# Fitting a minibinder to the sheet of a DUF6795 domain

A binding site on an open β-sheet poses an awkward chemical problem when acidic, basic and aromatic side chains lie side by side. Any polar group that the binder covers loses water and needs a partner in return. The target here, a DUF6795 domain-containing protein from Alteromonadales, presented such a surface to an 89-residue minibinder.

Target sequence: MLGMLRKKYTVELCPEVKGQLTINGLPVKNQVVERSLTYGDEEYTDSAITDSNGHFSFNNKQLQSHFPGNILHEPIVRQAIYVDYKDDNYLLWHAYQDGTEPAVEFEQMLERIVAELTTPEKEFRIPSQTIDGKSYKIYSICNW

Starting binder: MIKLKLNVNLKKLRKINPEILEKLREMAIKAVKEEDGRSPFKAFKLELPDGTVIKGERFRDDYENRVDLSLIFPNGERIKVYYDYEVEE

The two are predicted to dock like this:
Amino acid sequence: MLGMLRKKYTVELCPEVKGQLTINGLPVKNQVVERSLTYGDEEYTDSAITDSNGHFSFNNKQLQSHFPGNILHEPIVRQAIYVDYKDDNYLLWHAYQDGTEPAVEFEQMLERIVAELTTPEKEFRIPSQTIDGKSYKIYSICNW
Amino acid sequence: MIKLKLNVNLKKLRKINPEILEKLREMAIKAVKEEDGRSPFKAFKLELPDGTVIKGERFRDDYENRVDLSLIFPNGERIKVYYDYEVEE
């Protein structure tokens, strides 16, 4: 007999990310891009490196967790994608994912990150396409 | 003034010598005091002379006021701690 198992859930912490870094319209090559994802007090980090055209990508990030089975648990994932370029920090993405799967708006935006490093950071308020009255707050130097 | 609350268990705390612990505190205070407009996120790092790397992330938004710090020792061992913080005025 398998004994008693606590139920595990698949949690997708971040969808696939595809983007390009430029500075004054020119590709930023061989630049490390950092991704930091926090869920349930645990941080999950990875990095990507831009190619000769300034392109980079991240696979989606998933894990198994017992936390979604706890009715007091709020399934919130803190997301940050950034670069340190010439000793300055540039924020490509900062948002909170509400739930165990990315909102469709997050999937759409993260598959097309266009980061020109001369662009100042802005706050984006993106209305949910599926949940009335809900919007998402995203901070980024990118444009969508 | 900045009030900091360190979150780390005793086993991890014993692996952090007092000099490094003071450096973590200094870095957290500096990150909280940084004037960067309304940005909710700042990443930073410092390499110590012995090759230990400290990576930090400061969050300030509707959800959290917090500084996460990762110690990466030359042998590859990693210890993560964080500070909750409050700014009193």

All structures and outcomes below came from computational prediction, and none from experiment. Each trial altered the incumbent, the best design up to that point, and was judged against it.

## The edge of strand 2 and the face of strand 3

Trial 1 made A43Y in binder strand 2, where the alanine rested against target Y82 and formed a backbone hydrogen bond with target N89. The predicted bond with the target was far weaker than the incumbent's. No reliable docked arrangement emerged, so there were no new contacts to inspect. A ring probably could not fit where the backbone approached so closely.

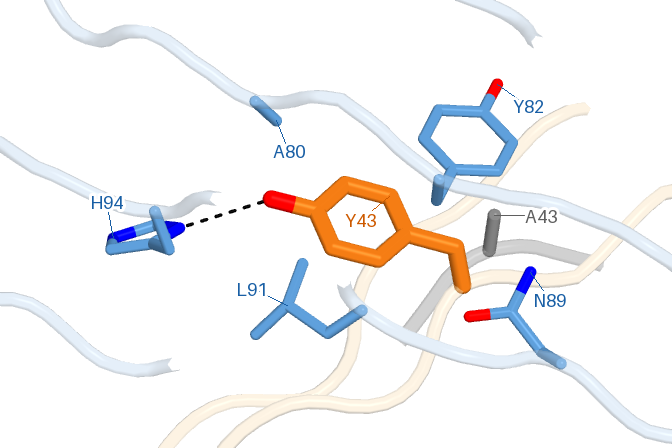
Binder A43Y near target Y82, N89 and L91, with the old side chain in gray, the new one in orange and target residues in blue. In every panel, a dashed line is a polar contact in that particular model; a bond that most other predictions lack is treated as absent in the text.

Trial 2 made F59Y in strand 3, whose phenylalanine lay against target R78 and H94. The substitution was about neutral for predicted affinity and was not kept. Tyrosine retained the R78 contact but not the one with H94, and its hydroxyl apparently found nothing useful to do.

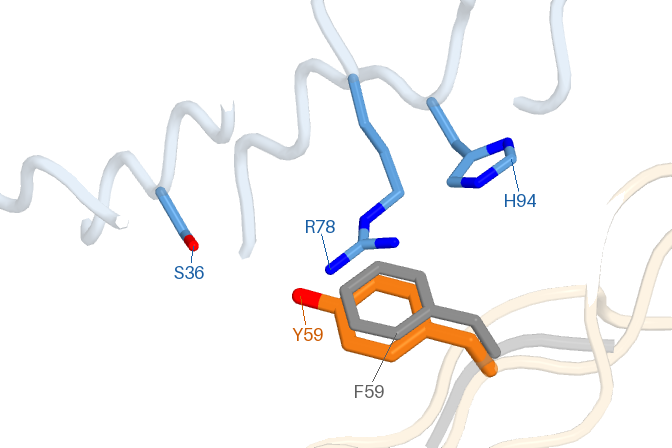
Binder F59Y with target S36, R78 and H94.

## The binder's loops

Trial 3 introduced Y63R in the loop after strand 3, replacing a ring that touched target I76 and Y96. This binder was predicted to bind more strongly and became the incumbent. Arginine gave up I76, stayed against Y96 and formed a salt bridge with target D98. It probably suited the spot because its long stem could cover a ring while its charged tip reached an acid.

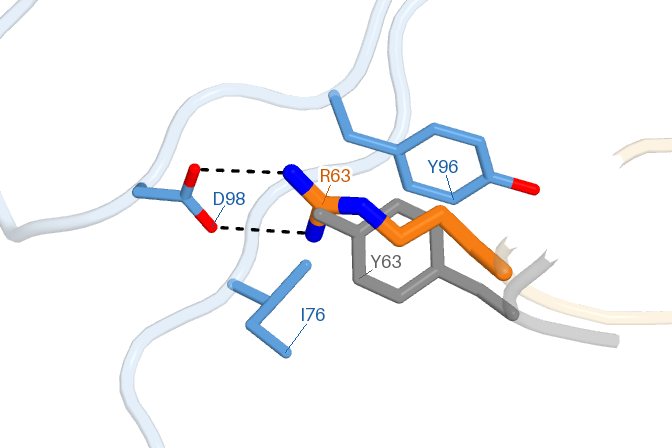
Binder Y63R with target I76, Y96 and D98.

Trial 4 made D61T in the same loop, where the incumbent's aspartate simply leaned on target Y96. The variant was computed to be affinity-enhancing and was carried forward. Threonine both packed against Y96 and hydrogen-bonded to it. A neutral hydroxyl and a methyl group were likely cheaper to shield from water than a carboxylate.

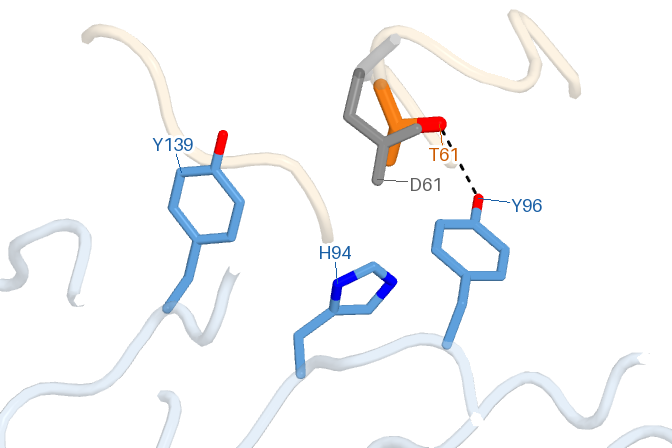
Binder D61T with target H94, Y96 and Y139.

Trial 5 tested P40V just before strand 2, where proline contacted target L91, H94 and Y139. Predicted association was on par with the incumbent, so proline stayed. Valine lost L91 but gained a backbone hydrogen bond to target E121, plausibly through the amide hydrogen that proline lacks. The two effects may have cancelled.

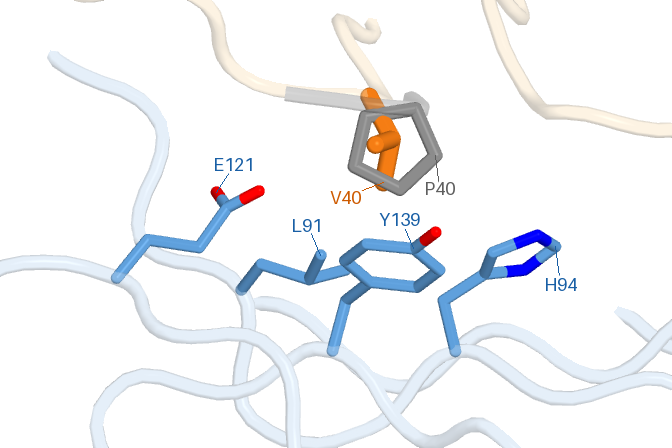
Binder P40V with target L91, H94, E121 and Y139.

## Around the target's R78

Trial 6 made E64A, removing a loop glutamate that formed a salt bridge with target R78 and both packed on and hydrogen-bonded to target Y96. The modelled bond was weaker than the incumbent's. Alanine only grazed Y96, and a new contact between binder Y82 and target D41 evidently did not compensate.

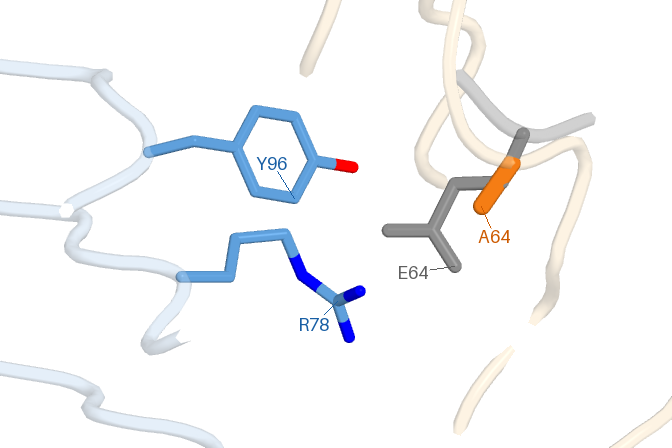
Binder E64A with target R78 and Y96.

Trial 7 replaced the same glutamate, partner of target R78 and Y96, with methionine. E64M sharply reduced predicted affinity. Methionine hardly engaged either residue despite its length. Together with the alanine result, this suggested that the position depended on its polar end, and the glutamate stayed.

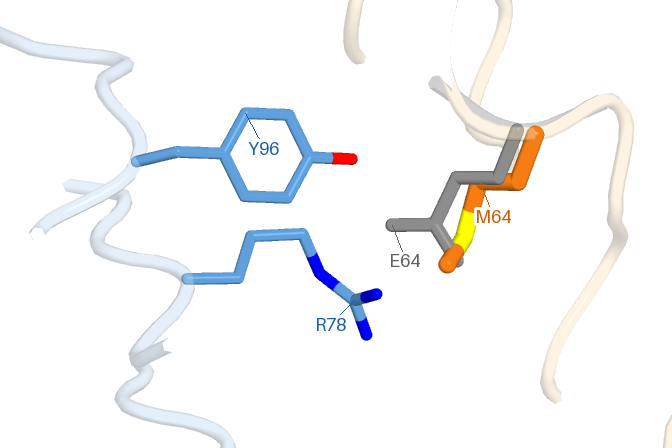
Binder E64M with target R78 and Y96.

Trial 8 evaluated F59R, replacing a ring that by then touched only target R78. This binder was expected to bind about as strongly as the incumbent and was not adopted. The new arginine lay against R78 despite their like charges, and binder E57 replaced E64 as the salt-bridge partner of R78. Flat guanidinium groups can stack, particularly with an acid nearby, which may explain the tolerance.

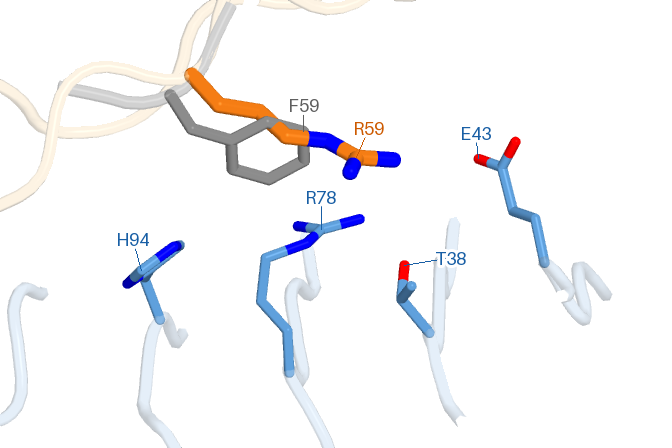
Binder F59R with target T38, E43, R78 and H94.

## The acidic patch and the far side of the site

Trial 9 made K80F in binder strand 5, where lysine formed a salt bridge with target E43. The variant was predicted to enhance affinity and became the incumbent. Phenylalanine spread across target T38, D41, E42 and E43, while binder K12 and K55 gained salt bridges to target E42 and E34. Elsewhere, binder P40 lost target L91 and binder K42 lost target N89. Acidic side chains have carbon stems too, and covering those may have been worth more than an exposed ion pair.

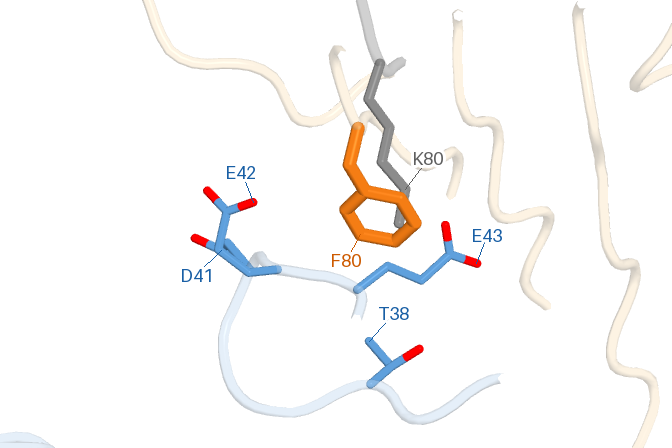
Binder K80F with target T38, D41, E42 and E43.

Trial 10 made F80L, exchanging the ring that covered target T38 and D41 through E43. Predicted association was disfavored relative to the incumbent, which kept its phenylalanine. Leucine touched only E42, and the salt bridge from binder K12 disappeared. Hydrophobicity alone seemed insufficient without the reach to span the patch.

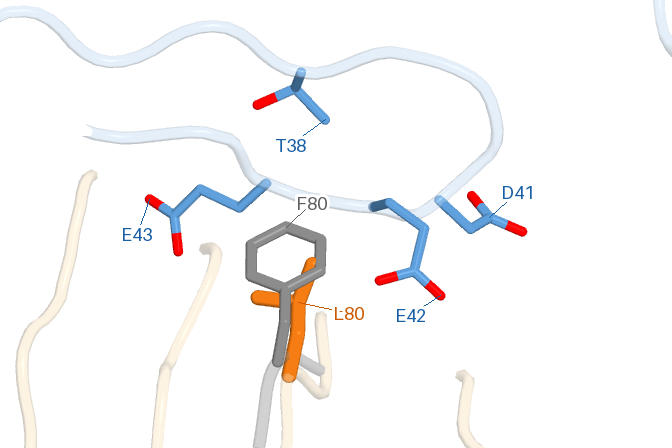
Binder F80L with target T38, D41, E42 and E43.

Trial 11 returned to P40V, with the proline now resting on target H94 and Y139. The predicted bond was stronger than the incumbent's, and valine was adopted. It again made the backbone hydrogen bond to target E121 and packed on Y139. Binder T61 shifted its packing from target Y96 to Y139, and binder K12 gained a hydrogen bond to the backbone of target D41. Unlike in trial 5, proline had no L91 contact to lose, which may explain why the same substitution fared differently.

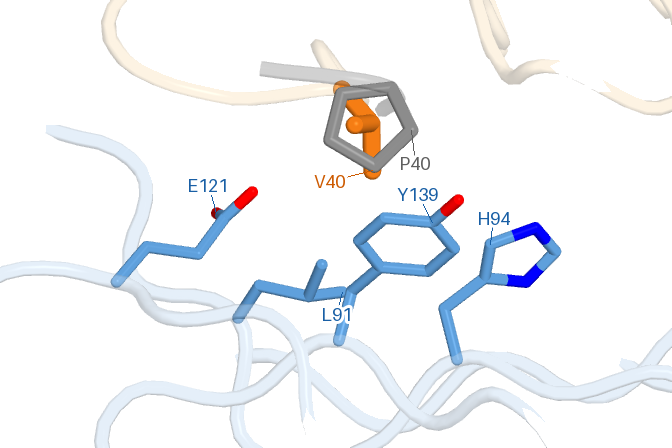
Binder P40V with target L91, H94, E121 and Y139.

Trial 12 combined D68Q and F80M. The strand 4 aspartate had formed a salt bridge with target R78, and the phenylalanine had covered target T38 and D41 through E43. Together the substitutions enhanced predicted affinity, and both were kept. Glutamine hydrogen-bonded to T38 and R78 and packed on T38, methionine preserved the ring's coverage, and binder E57 took up a salt bridge with R78. A neutral amide may have sat more comfortably near the target's acids, but neither substitution was tested alone, so the credit could not be divided.

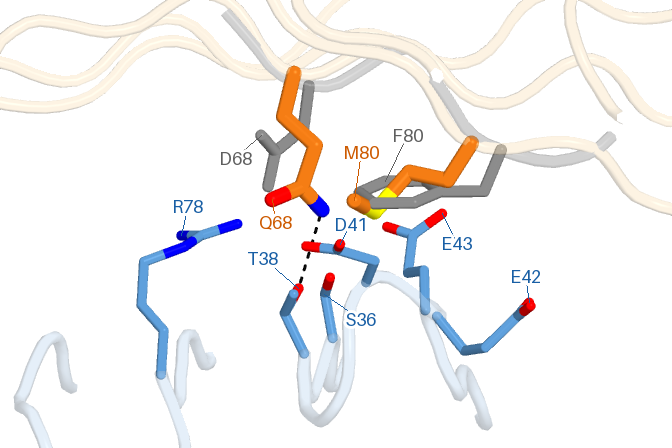
Binder D68Q and F80M with target T38, D41, E42, E43 and R78.

## Across the binder's sheet

Trial 13 evaluated F59L, again at the ring lying on target R78. This binder was predicted to bind far more weakly than the incumbent. Leucine still touched R78, so the local contacts did not explain the size of the loss, although backbone hydrogen bonds from binder K12 to target D41 and from binder D62 to target Y139 vanished. Since tyrosine and arginine had been tolerated in earlier designs, a flat group against R78 may have been what mattered.

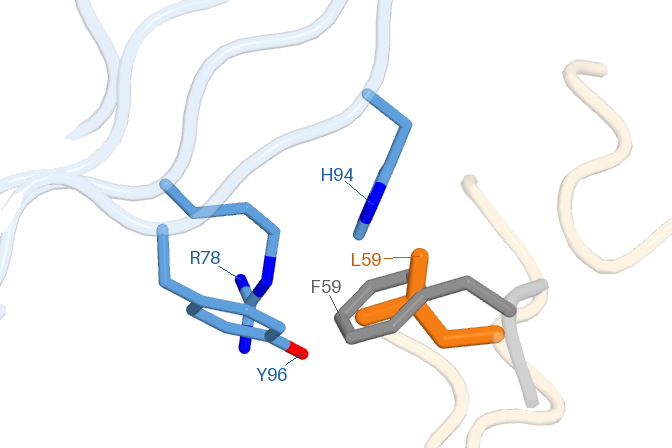
Binder F59L with target R78, H94 and Y96.

Trial 14 made R78H at the binder's own R78, in strand 5, which formed a salt bridge with target E43 and a hydrogen bond with target T45. The variant was computed to be affinity-lowering and was dropped. Histidine scarcely reached E43, and being shorter and mostly uncharged it probably could replace neither interaction.

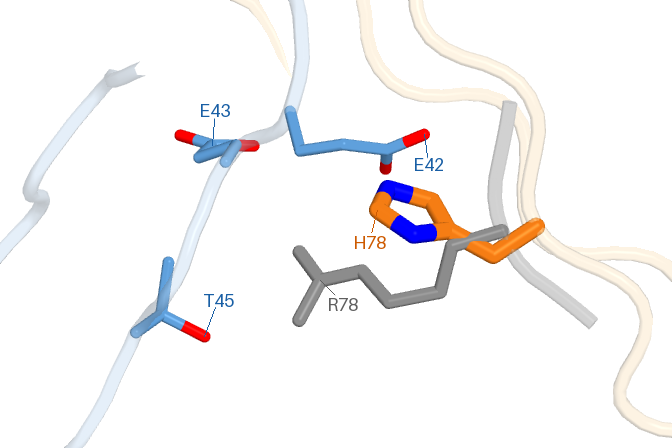
Binder R78H with target E42, E43 and T45.

Trial 15 made K42V in strand 2, where lysine lay along target N89. Predicted association was less favorable than for the incumbent. Valine only brushed N89. Although it generally suits a strand, it appeared too short to stand in for the lysine's stem.

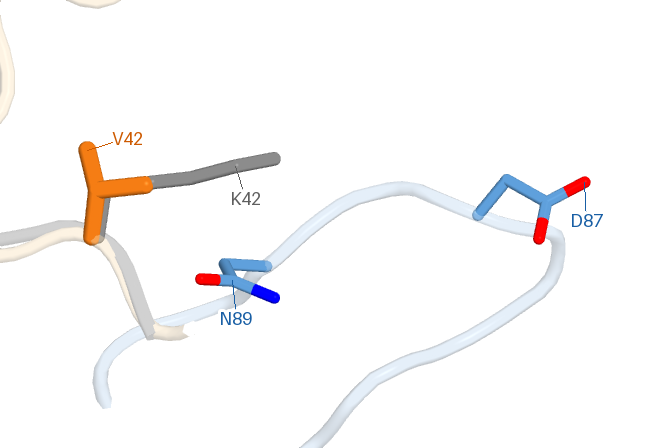
Binder K42V with target D87 and N89.

Trial 16 made F41K next door, where the ring nestled among target A80, Y82, L91 and H94. The modelled bond was far weaker than the incumbent's. Lysine still touched A80, Y82 and L91, but binder K42 lost target N89 and binder A43 lost target Y82. Placing a charge in this largely nonpolar hollow was probably costly and seemed to unsettle the neighboring residues.

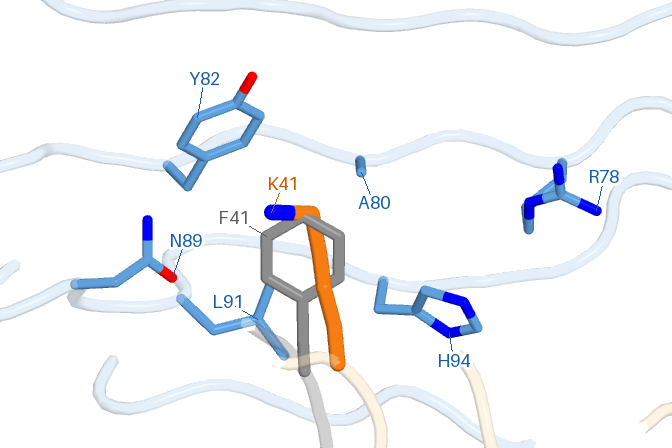
Binder F41K with target A80, Y82, L91 and H94.

Trial 17 made F59P, once more replacing the ring on target R78. The substitution greatly reduced predicted affinity. The complex could not be modelled with any confidence. Proline offers no flat face and removes a backbone amide hydrogen, so it may have disrupted strand 3 itself.

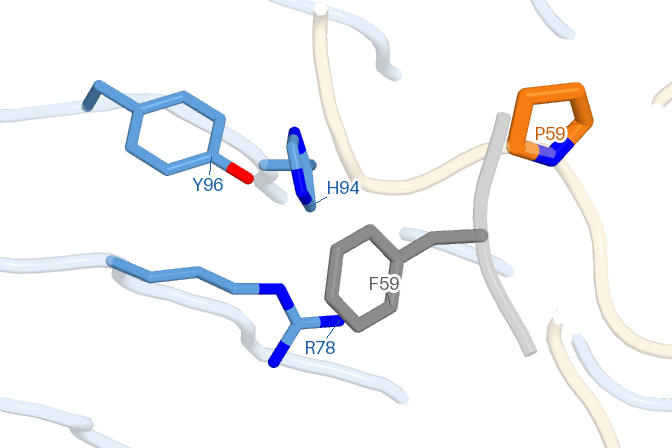
Binder F59P with target R78, H94 and Y96.

Trial 18 evaluated K55R in strand 3, where lysine made only glancing contact with target T45. Predicted binding was about as strong as the incumbent's, and lysine was retained. Arginine formed a salt bridge with target E43 and a hydrogen bond with target Y82. These may have added little because E43 already had a partner in binder R78.

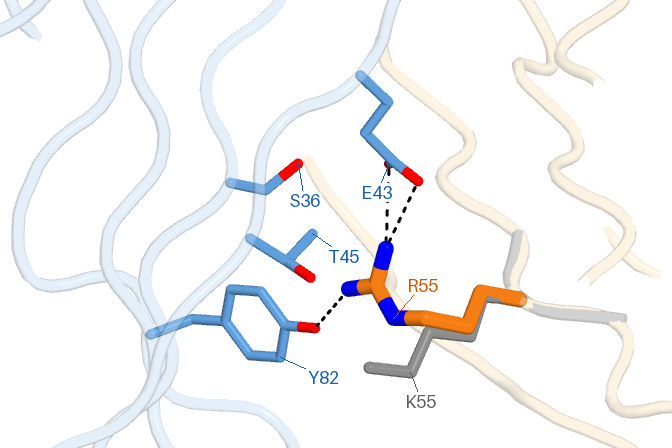
Binder K55R with target S36, E43, T45 and Y82.

Trial 19 made Q68F, replacing the glutamine that packed on target T38 and hydrogen-bonded to both T38 and target R78. The variant was predicted to be strongly affinity-lowering and was discarded. The new ring lay on R78 without those hydrogen bonds, and binder F59 lost its own contact with R78. The likely cost was twofold: polar groups went unpaired and a useful ring was displaced.

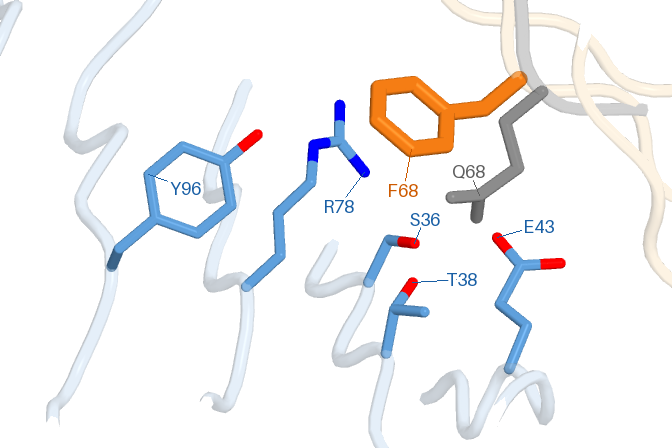
Binder Q68F with target T38, E43, R78 and Y96.

## The interface as a whole

The best design was the one from trial 12, carrying P40V, D61T, Y63R, D68Q and K80M relative to the start. It was predicted to bind far better than the starting design, with a confidently modelled interface.

Final binder: MIKLKLNVNLKKLRKINPEILEKLREMAIKAVKEEDGRSVFKAFKLELPDGTVIKGERFRTDRENRVQLSLIFPNGERIMVYYDYEVEE

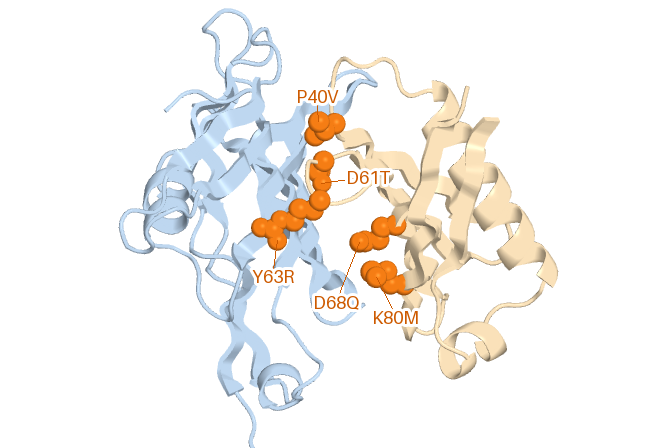
The final complex, with the target in pale blue, the binder in pale orange and side chains that differ from the start as orange spheres.

On strand 2, the predictions favored an aromatic ring at binder position 41 for the hollow around target A80, Y82 and L91, a long side chain at 42 and a small one at 43. At 40, in the later background, they favored valine, whose backbone could bond to target E121. Around target Y96 they favored threonine at binder 61, arginine at 63 to reach target D98, and glutamate at 64.

Target R78 was best met, in these models, by a flat side chain at binder 59, with glutamine at 68 linking it to target T38. The acidic patch favored arginine at binder 78 and a far-reaching nonpolar residue at 80, either phenylalanine or, alongside Q68, methionine.

The predictions argued against bulk at binder 43, charge at 41, leucine or proline at 59, nonpolar replacements at 64 and 68, and short substitutes at 42, 78 and 80. An added salt bridge did not by itself ensure a predicted gain; fit to the particular patch of target seemed to matter more.